# Substitutions in an antibody Fv against acylphosphatase

The target is acylphosphatase from Hyphomicrobiales.

Target sequence: MTDNATKTTFRFSGRLSPQSFRALAENRAARLALQIDILTLDERAAEIRVHGPEALIGAFEMALSLGPYDCMILDIATSPA

Starting Fv, with VH and VL each numbered sequentially: VH: EVQLVQSGAEVKKPGSSVKVSCKASGGILSIYLYSWVRQAPGQGLEWMGVILPIRGIINYAQKFQGRVTITADESTSTAYMELSSLRSEDTAVYYCARDDPSSLSYDAFIYWGQGTLVTVSS VL: NFMLTQPHSVSESPGKTVTISCTRSSGSITYEYVQWYQQRPGSAPTTVIYDDDERASGVPDRFSGSIDSSSNSASLTISGLKTEDEADYYCQSLDLLGFLIVFGGGTKLTVL

Computed backbone of the complex, before any changes:
């Protein structure tokens, strides 16, 4: 009954409201019980390292790709942690 | 302040198709999630499908896969749901619903259309 | 995919408190937000609670939503029941990975 935990780094690029995007990322991570580190965050991009079960990391990525209404996500790059 | 106004009631024969429209006052905004939900007489809400135009997302409930088509037309601010191969059990009120940007979820359908009765009888 | 299960009906007297449950069949209830809709006879649904516990505009504060992780359920609580609260109530959530909308079966509230 071990979860299939992994680490993934995402770079969300576009036009971001940093305060709004940070709030979304932190809220979704808390609800999914994921550990995140926000490595960089400005009005053009966010780089976030995520640790937890792979399926829940997928849900996290999807939620952030939709973004809050004041953010527009144009690209998402993924790399191994 | 958004109003979703649906097309009028329809009477259809088995085997035909129906296309219900949902016009958003203030325009259809490609950044919103639109859902179609139906309700047969005396029954609960049954989700049919969803469209989020800006992300190219269109998904249908498995029950309707192959019979339902959901589209949006930016130029007329109108979303559409077309259901084909109609049966008597498709008699229902059909609703469109839209999310609101104040919500943290993508599926908080704050705005609902008035409903469109589709009756399927011979 | 998951299901949301609601009691078929509940009833309570004016002035009392009722709680309508919404139990998620698989995965945690906390993974995605839960919405609650009210539908009076002959009318379109209206939103009473969104994002688990936020009241929609114009909804009285006697309506509240909550989440219970231990029972894997959401609840709509209506205190100070009024006859105008008599309606059908639906919970709803999202399967985000499949992008599927999930409604509960609905609960008929009778105020006697």
């Amino acid at each position: 009954m071990t979860d299939n935990a992994t680490k993934t780094t995402f770079r969300f690029s576009g036009r971001l409201s940093p305060q709004s995007f940070r709030a979304l990322a932190e809220n979704r991570a808390a609800r999914l019980a994921l550990q995140i580190d926000i490595l960089t965050l400005d009005e053009r991009a966010a780089e976030i390292r995520v640790h937890g079960p792979e399926a829940l990391i997928g849900a996290f990525e999807m939620a952030l790709s939709l973004g809050p209404y004041d953010c527009m996500i144009l690209d998402i790059a993924t790399s191994p942690a | 302040e958004v109003q979703l106004v649906q097309s009028g009631a329809e009477v259809k024969k088995p085997g035909s198709s129906v296309k219900v429209s949902c016009k958003a006052s203030g325009g259809i905004l490609s950044i919103y999630l639109y859902s179609w939900v139906r309700q047969a007489p005396g029954q609960g809400l049954e989700w049919m499908g969803v469209i989020l135009p800006i992300r190219g997302i269109i998904n249908y409930a498995q029950k309707f896969q192959g019979r339902v088509t959901i589209t949006a037309d930016e130029s007329t601010s109108t979303a559409y749901m077309e259901l084909s191969s109609l049966r008597s059990e498709d008699t229902a009120v059909y609703y469109c619903a839209r999310d609101d940007p104040s919500s943290l979820s993508y599926d908080a359908f704050i705005y609902w259309g008035q409903g469109t009765l589709v009756t399927v009888s011979s | 995919n998951f299901m949301l299960t609601q009691p078929h009906s509940v009833s309570e007297s004016p002035g009392k408190t009722v709680t309508i449950s919404c139990t998620r069949s698989s995965g945690s209830i906390t993974y995605e937000y839960v919405q609650w809709y009210q539908q009076r006879p002959g009318s379109a649904p209206t939103t009473v609670i969104y994002d688990d516990d936020e009241r929609a505009s114009g909804v009285p504060d006697r309506f509240s939503g909550s989440i219970d992780s231990s029972s894997n359920s959401a609840s709509l609580t209506i205190s100070g029941l009024k006859t105008e609260d008599e309606a059908d109530y639906y919970c709803q959530s999202l399967d985000l990975l499949g992008f599927l909308i999930v409604f509960g079966g609905g609960t008929k509230l009778t105020v006697l």

All structures and outcomes here are computed predictions, and none has been measured.

## Round 1: VH R55F and VH I57F

In the starting design, the initial reference, VH R55 hydrogen-bonds to the backbone of target S65 and L66 and rests against L66, which VH I57 only grazes. With phenylalanine at both positions, computed binding goes down. The variant has no reliable pose. Phenylalanine cannot make arginine's hydrogen bonds, a plausible cause, though either substitution could be responsible.

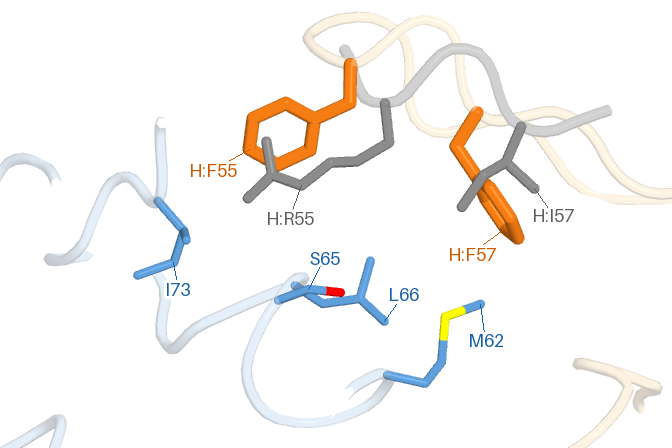
VH R55F and I57F near target M62, S65, L66 and I73, with old side chains gray, new ones orange and target residues blue. These views use one predicted model apiece and draw its polar contacts as dashes; the text follows the consensus of the predictions, so the two can differ.

## Round 2: VH R55T and VL Y31L

Threonine replaces the backbone-binding VH R55, and leucine replaces VL Y31, which lies against target L32 and L56. Computed binding goes down sharply, and the Fv cannot be placed with confidence. Threonine is probably too short to reach the target backbone, and leucine may cover the nonpolar patch less well. The two effects cannot be separated.

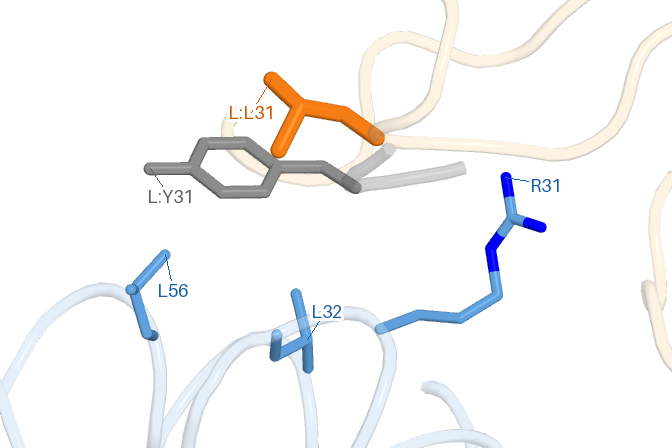
VL Y31L beside target R31, L32 and L56.

## Round 3: VH I31S

VH I31, in CDR-H1, has no consistent contact with the target. Serine leaves computed binding about level, and the reference is kept. The new residue brushes target Y69, while a backbone hydrogen bond between VH L104 and target R28 disappears at no evident cost.

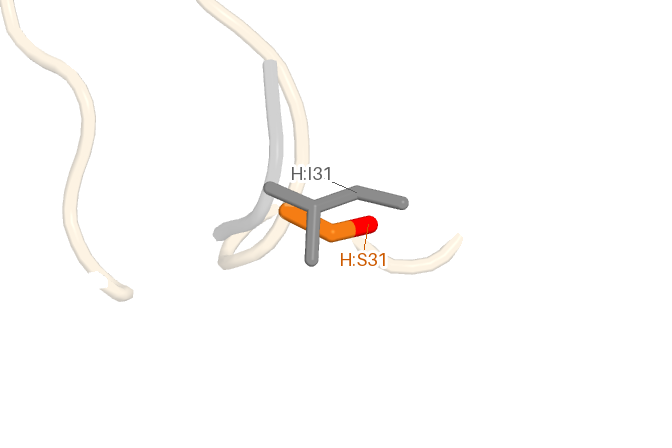
VH I31S, with no target residue close enough to draw.

## Round 4: VL Y33L and VL L97W

VL Y33 hydrogen-bonds to target N27 and lies against R28 and R31, while VL L97 covers target A55, G58 and A59. Substituting leucine and tryptophan, respectively, sends computed binding far down. No dependable pose emerges. Loss of the tyrosine hydroxyl, crowding of the target helix by tryptophan, or both could explain this.

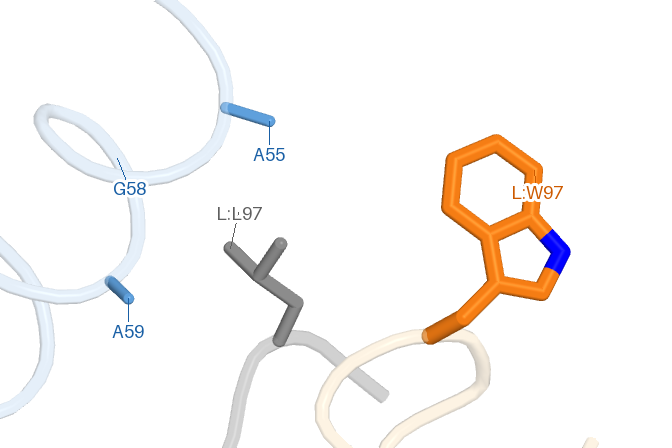
VL L97W, laid onto the reference pose, beside target A55, G58 and A59.

## Round 5: VL Y33Q and VL D52Q

Glutamine replaces two partners of target R31: VL Y33, which lies against it, and VL D52, which forms a salt bridge with it. Computed binding drops steeply, leaving the pose uncertain. The arginine likely favors an aromatic face and a negative charge nearby, and this pair removes both at once.

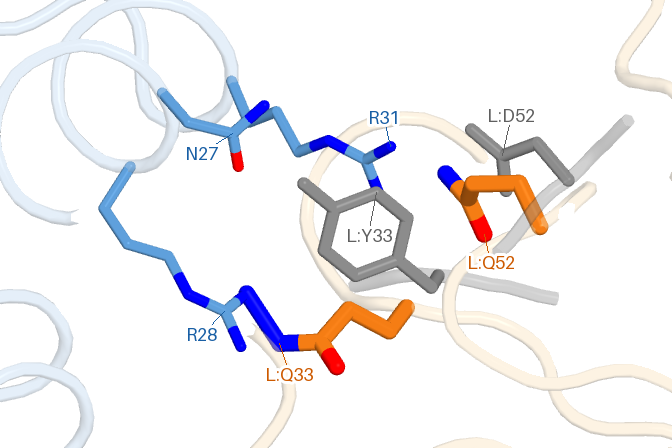
VL Y33Q and D52Q with target N27, R28 and R31.

## Round 6: VL F99W

VL F99, in CDR-L3, makes a nonpolar contact with target L66. With tryptophan here, computed binding goes down by a large margin. The complex is not reliably modelled, but the result suggests a space that fits a phenyl ring and cannot take the larger indole.

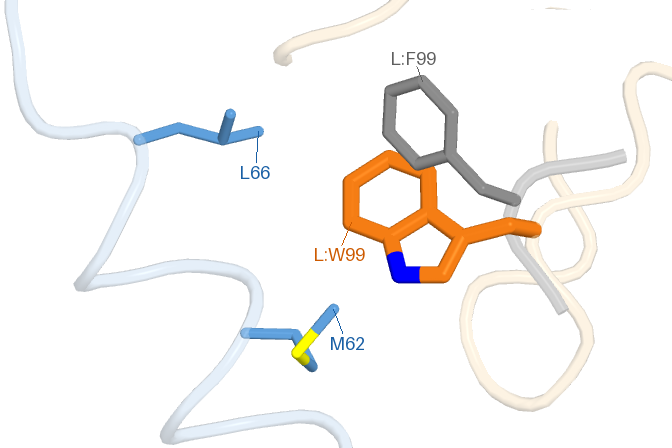
VL F99W next to target M62 and L66.

## Round 7: VL L97F

Phenylalanine replaces VL L97 over target A55, G58 and A59. Computed binding goes down, and no trustworthy pose results. These small helical residues probably let the loop approach closely, leaving little room for a rigid ring, which would also fit round 4.

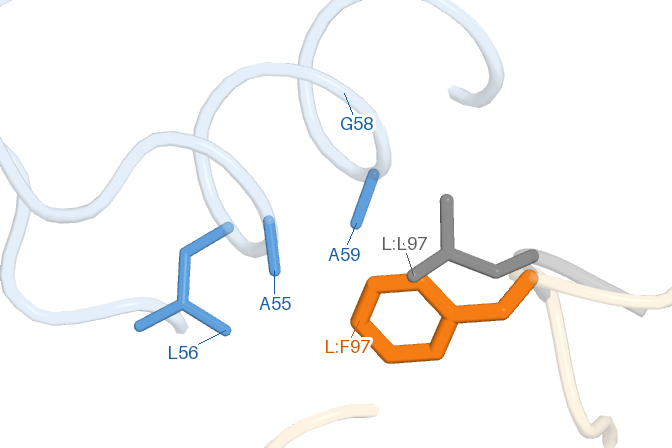
VL L97F against target A55, L56, G58 and A59.

## Round 8: VH P101E and VL L97A

VH P101, which touches target Y69, becomes glutamate, and VL L97, on the target helix, becomes alanine. Computed binding is essentially unchanged, and neither substitution is kept. VH E101 still meets Y69, whereas VL A97 has no lasting contact. VH Y106 gains a hydrogen bond to the target G67 backbone, and VH L104 loses its bond to target R28. VL position 97 seems to tolerate shrinking better than enlargement, although the two substitutions could offset each other.

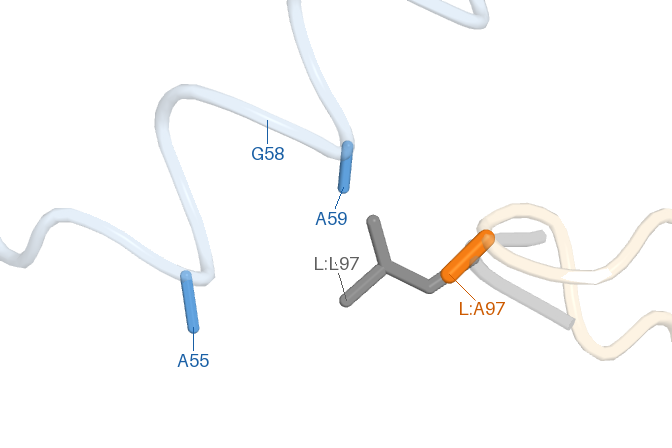
VL L97A opposite target A55, G58 and A59.

## Round 9: VL E32Q

VL E32 forms a salt bridge with target R28 and a backbone hydrogen bond with target R31. Changing it to glutamine brings computed binding down and leaves the pose unresolved. Glutamine is similar in size but neutral, so the missing charge is the likely cause.

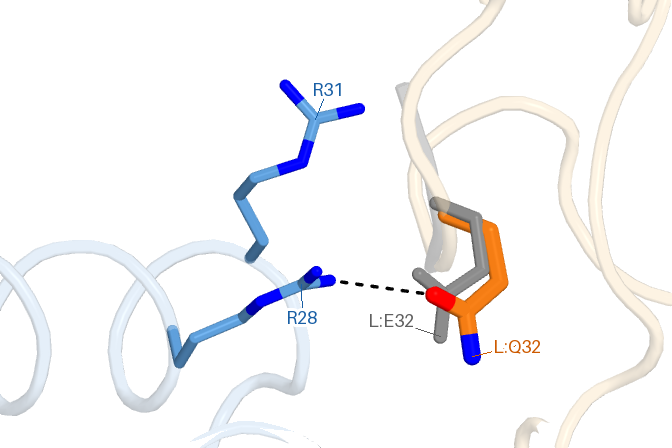
VL E32Q near target R28 and R31.

## Round 10: VL E32D

The same glutamate, paired with target R28, now becomes aspartate. Computed binding goes up, and this variant becomes the reference. VL D32 keeps both the salt bridge and the backbone hydrogen bond to target R31, so the contacts alone do not explain the gain. A shorter, less flexible side chain may hold the charge in place at lower cost.

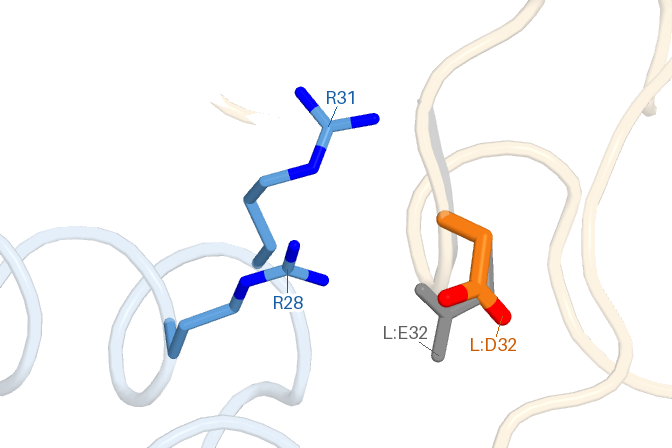
VL E32D near target R28 and R31.

## Round 11: VH I31S

Serine again replaces VH I31, which still lacks a regular target partner in the VL D32 background. Computed binding holds about steady, and the reference stands. Serine makes no stable contact either, consistent with a peripheral position.

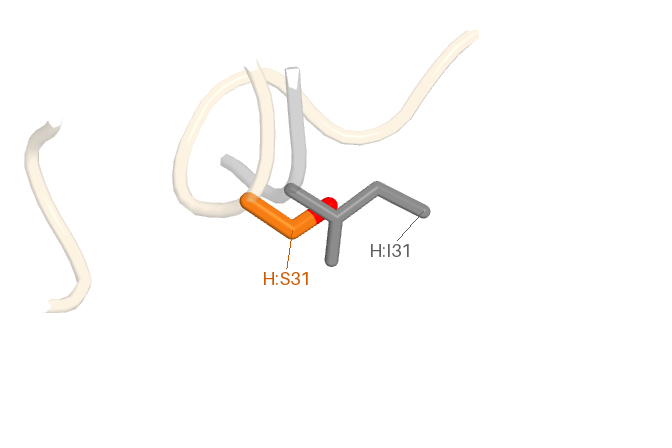
VH I31S, with no target residue in drawing range.

## Round 12: VH Y106R and VL L96N

VH Y106 leans on target L66 and hydrogen-bonds to the backbone of L66 and G67, while VL L96 covers target A59, M62 and A63. With arginine and asparagine in their places, computed binding goes down. VH R106 retains the L66 contacts but loses G67, and VL N96 touches only A59. VH L104 and VL Y33 also lose contacts with target R28, and VL T30 its bond to target R31. Placing more polar side chains on this largely nonpolar surface may loosen the wider interface, though neither substitution is tested alone.

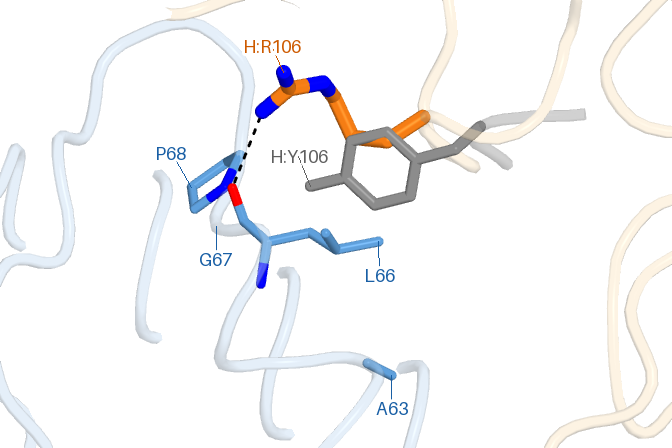
VH Y106R with target A63, L66, G67 and P68.

## Round 13: VH L52F and VH I57L

VH L52 and I57, in CDR-H2, each skim target L66. Phenylalanine and leucine together move computed binding up, and both enter the reference. Neither new residue contacts the target consistently in this model, so direct contacts do not account for the result. Better packing within the loop is one possibility.

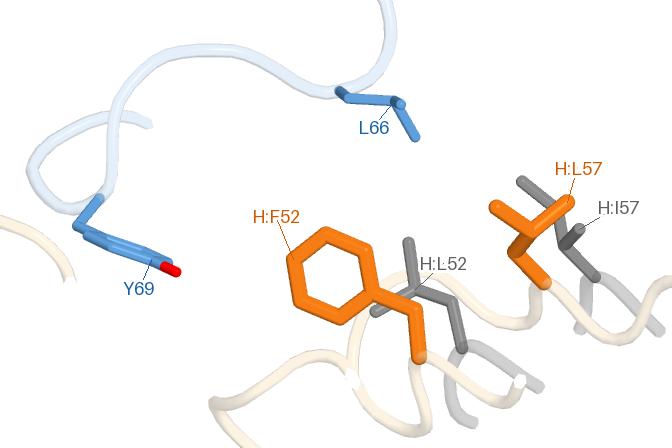
VH L52F and I57L near target L66 and Y69.

## Round 14: VL T30Q

Glutamine replaces VL T30, which shares a backbone hydrogen bond with target R31. Computed binding shows no real change, so threonine stays. The bond persists with VL Q30, suggesting that it depends little on which of these side chains is present.

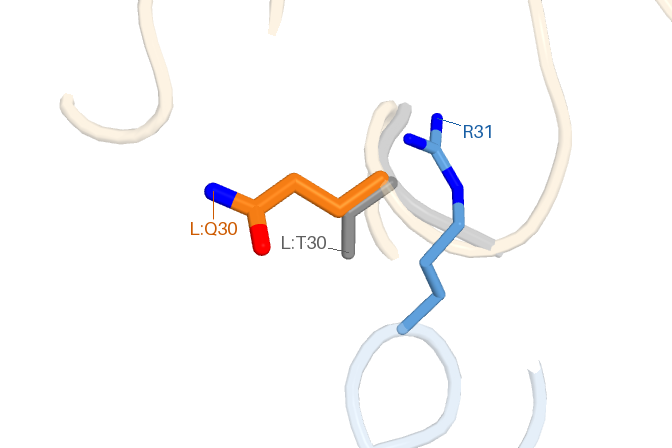
VL T30Q beside target R31.

## Round 15: VH I31S and VH L104S

VH I31 now grazes target Y69, and VH L104 has a backbone hydrogen bond to target R28. When both become serine, computed binding goes up, giving a new reference. VH S31 still grazes Y69, and VH S104 has no persistent contact. VH Y106 gives up target A63 and instead lies against Y69, hydrogen-bonding to its backbone. Since VH I31S alone is neutral in earlier backgrounds, VH L104S may be letting CDR-H3 settle differently, but no variant isolates it.

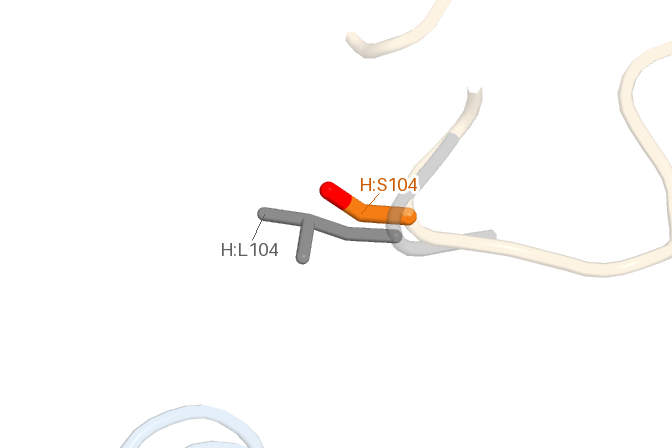
VH L104S, with no target residue near enough to show.

## Round 16: VH S31D and VH D100A

VH S31, at the edge of target Y69, becomes aspartate, and VH D100, which has a backbone hydrogen bond with Y69, becomes alanine. Computed binding stays about the same, and the reference is retained. Both new residues touch Y69 only lightly. The lost bond may matter little, unless the other substitution compensates.

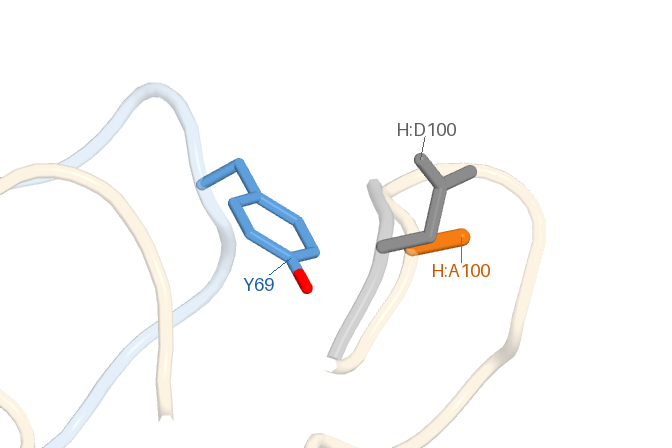
VH D100A beside target Y69.

## Round 17: VH S31I and VH Y106E

VH S31, lightly touching target Y69, reverts to isoleucine. Glutamate replaces VH Y106, which lies along target L66, G67 and Y69 and hydrogen-bonds to the backbone from G67 to Y69. Computed binding falls heavily. VH I31 still skims Y69, but VH E106 keeps only the L66 contact. VH R55 loses its bonds to target P68 and C71 while gaining one to S65, and added packing by VH F52 and VL Y33 does not make up the difference. Loss of the tyrosine is the likelier cause, since VH position 31 has little effect alone.

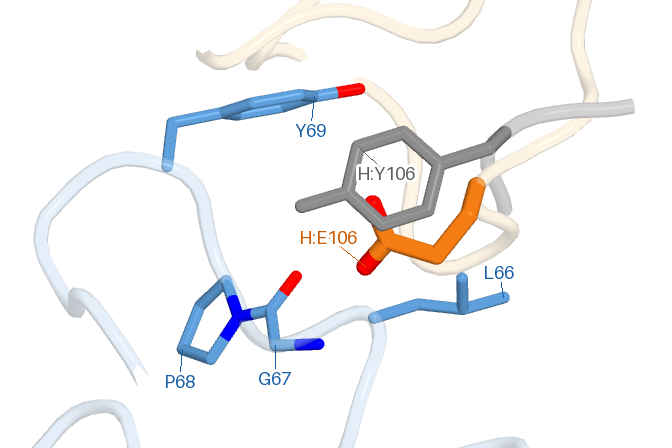
VH Y106E along target L66, G67, P68 and Y69.

## Round 18: VH S103L

VH S103, in CDR-H3, makes marginal contact with target Y69. Leucine takes computed binding down. It finds no steady partner, while VH Y106 loses its bond to the Y69 backbone and VL L97 loses contact with target A59. The bulkier residue may act indirectly by shifting the loop.

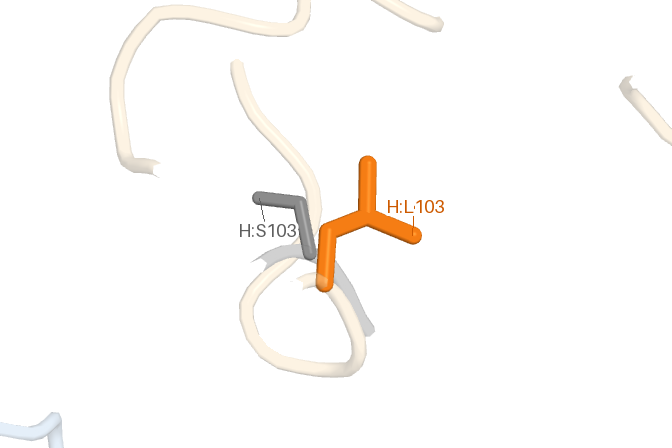
VH S103L, with no target residue close enough to appear.

## Final design

The best design is the reference from round 15, carrying VH I31S, L52F, I57L and L104S together with VL E32D. Its computed binding is far above that of the start, and its interface is predicted with confidence.

Final sequence: VH: EVQLVQSGAEVKKPGSSVKVSCKASGGILSSYLYSWVRQAPGQGLEWMGVIFPIRGLINYAQKFQGRVTITADESTSTAYMELSSLRSEDTAVYYCARDDPSSSSYDAFIYWGQGTLVTVSS VL: NFMLTQPHSVSESPGKTVTISCTRSSGSITYDYVQWYQQRPGSAPTTVIYDDDERASGVPDRFSGSIDSSSNSASLTISGLKTEDEADYYCQSLDLLGFLIVFGGGTKLTVL

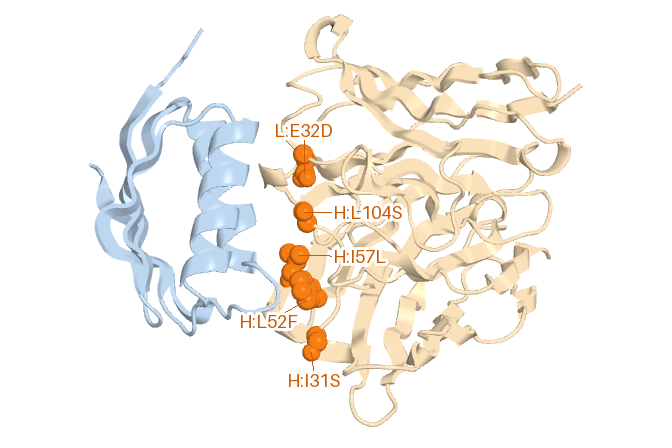
The final complex, with the target pale blue, the Fv pale orange and side chains that differ from the start as orange spheres.

## What the predictions favor

Around target R28 and R31, the predictions favor acidic and aromatic partners. VL D32 and D52 supply salt bridges, and VL Y33 lies against R31 while hydrogen-bonding to target N27. At VL position 32, aspartate ranks above glutamate, and glutamate above glutamine.

The target's nonpolar helical surface suits hydrophobic side chains of matched size: VL Y31 on L32 and L56, VL L96 and L97 over G58, A59, M62 and A63, and VL F99 on M62 and L66.

The target backbone from L66 to C71 is served by long hydrogen-bond donors that also pack, namely VH R55 and Y106. Nearby, the predictions favor VH F52 with L57, and serines at VH 103 and 104, possibly for their effects on loop shape.

Single substitutions argue against neutralizing VL position 32 or enlarging VL L97, VL F99 or VH S103. Paired substitutions argue, less directly, against replacing VH R55, VH Y106 or VL Y33.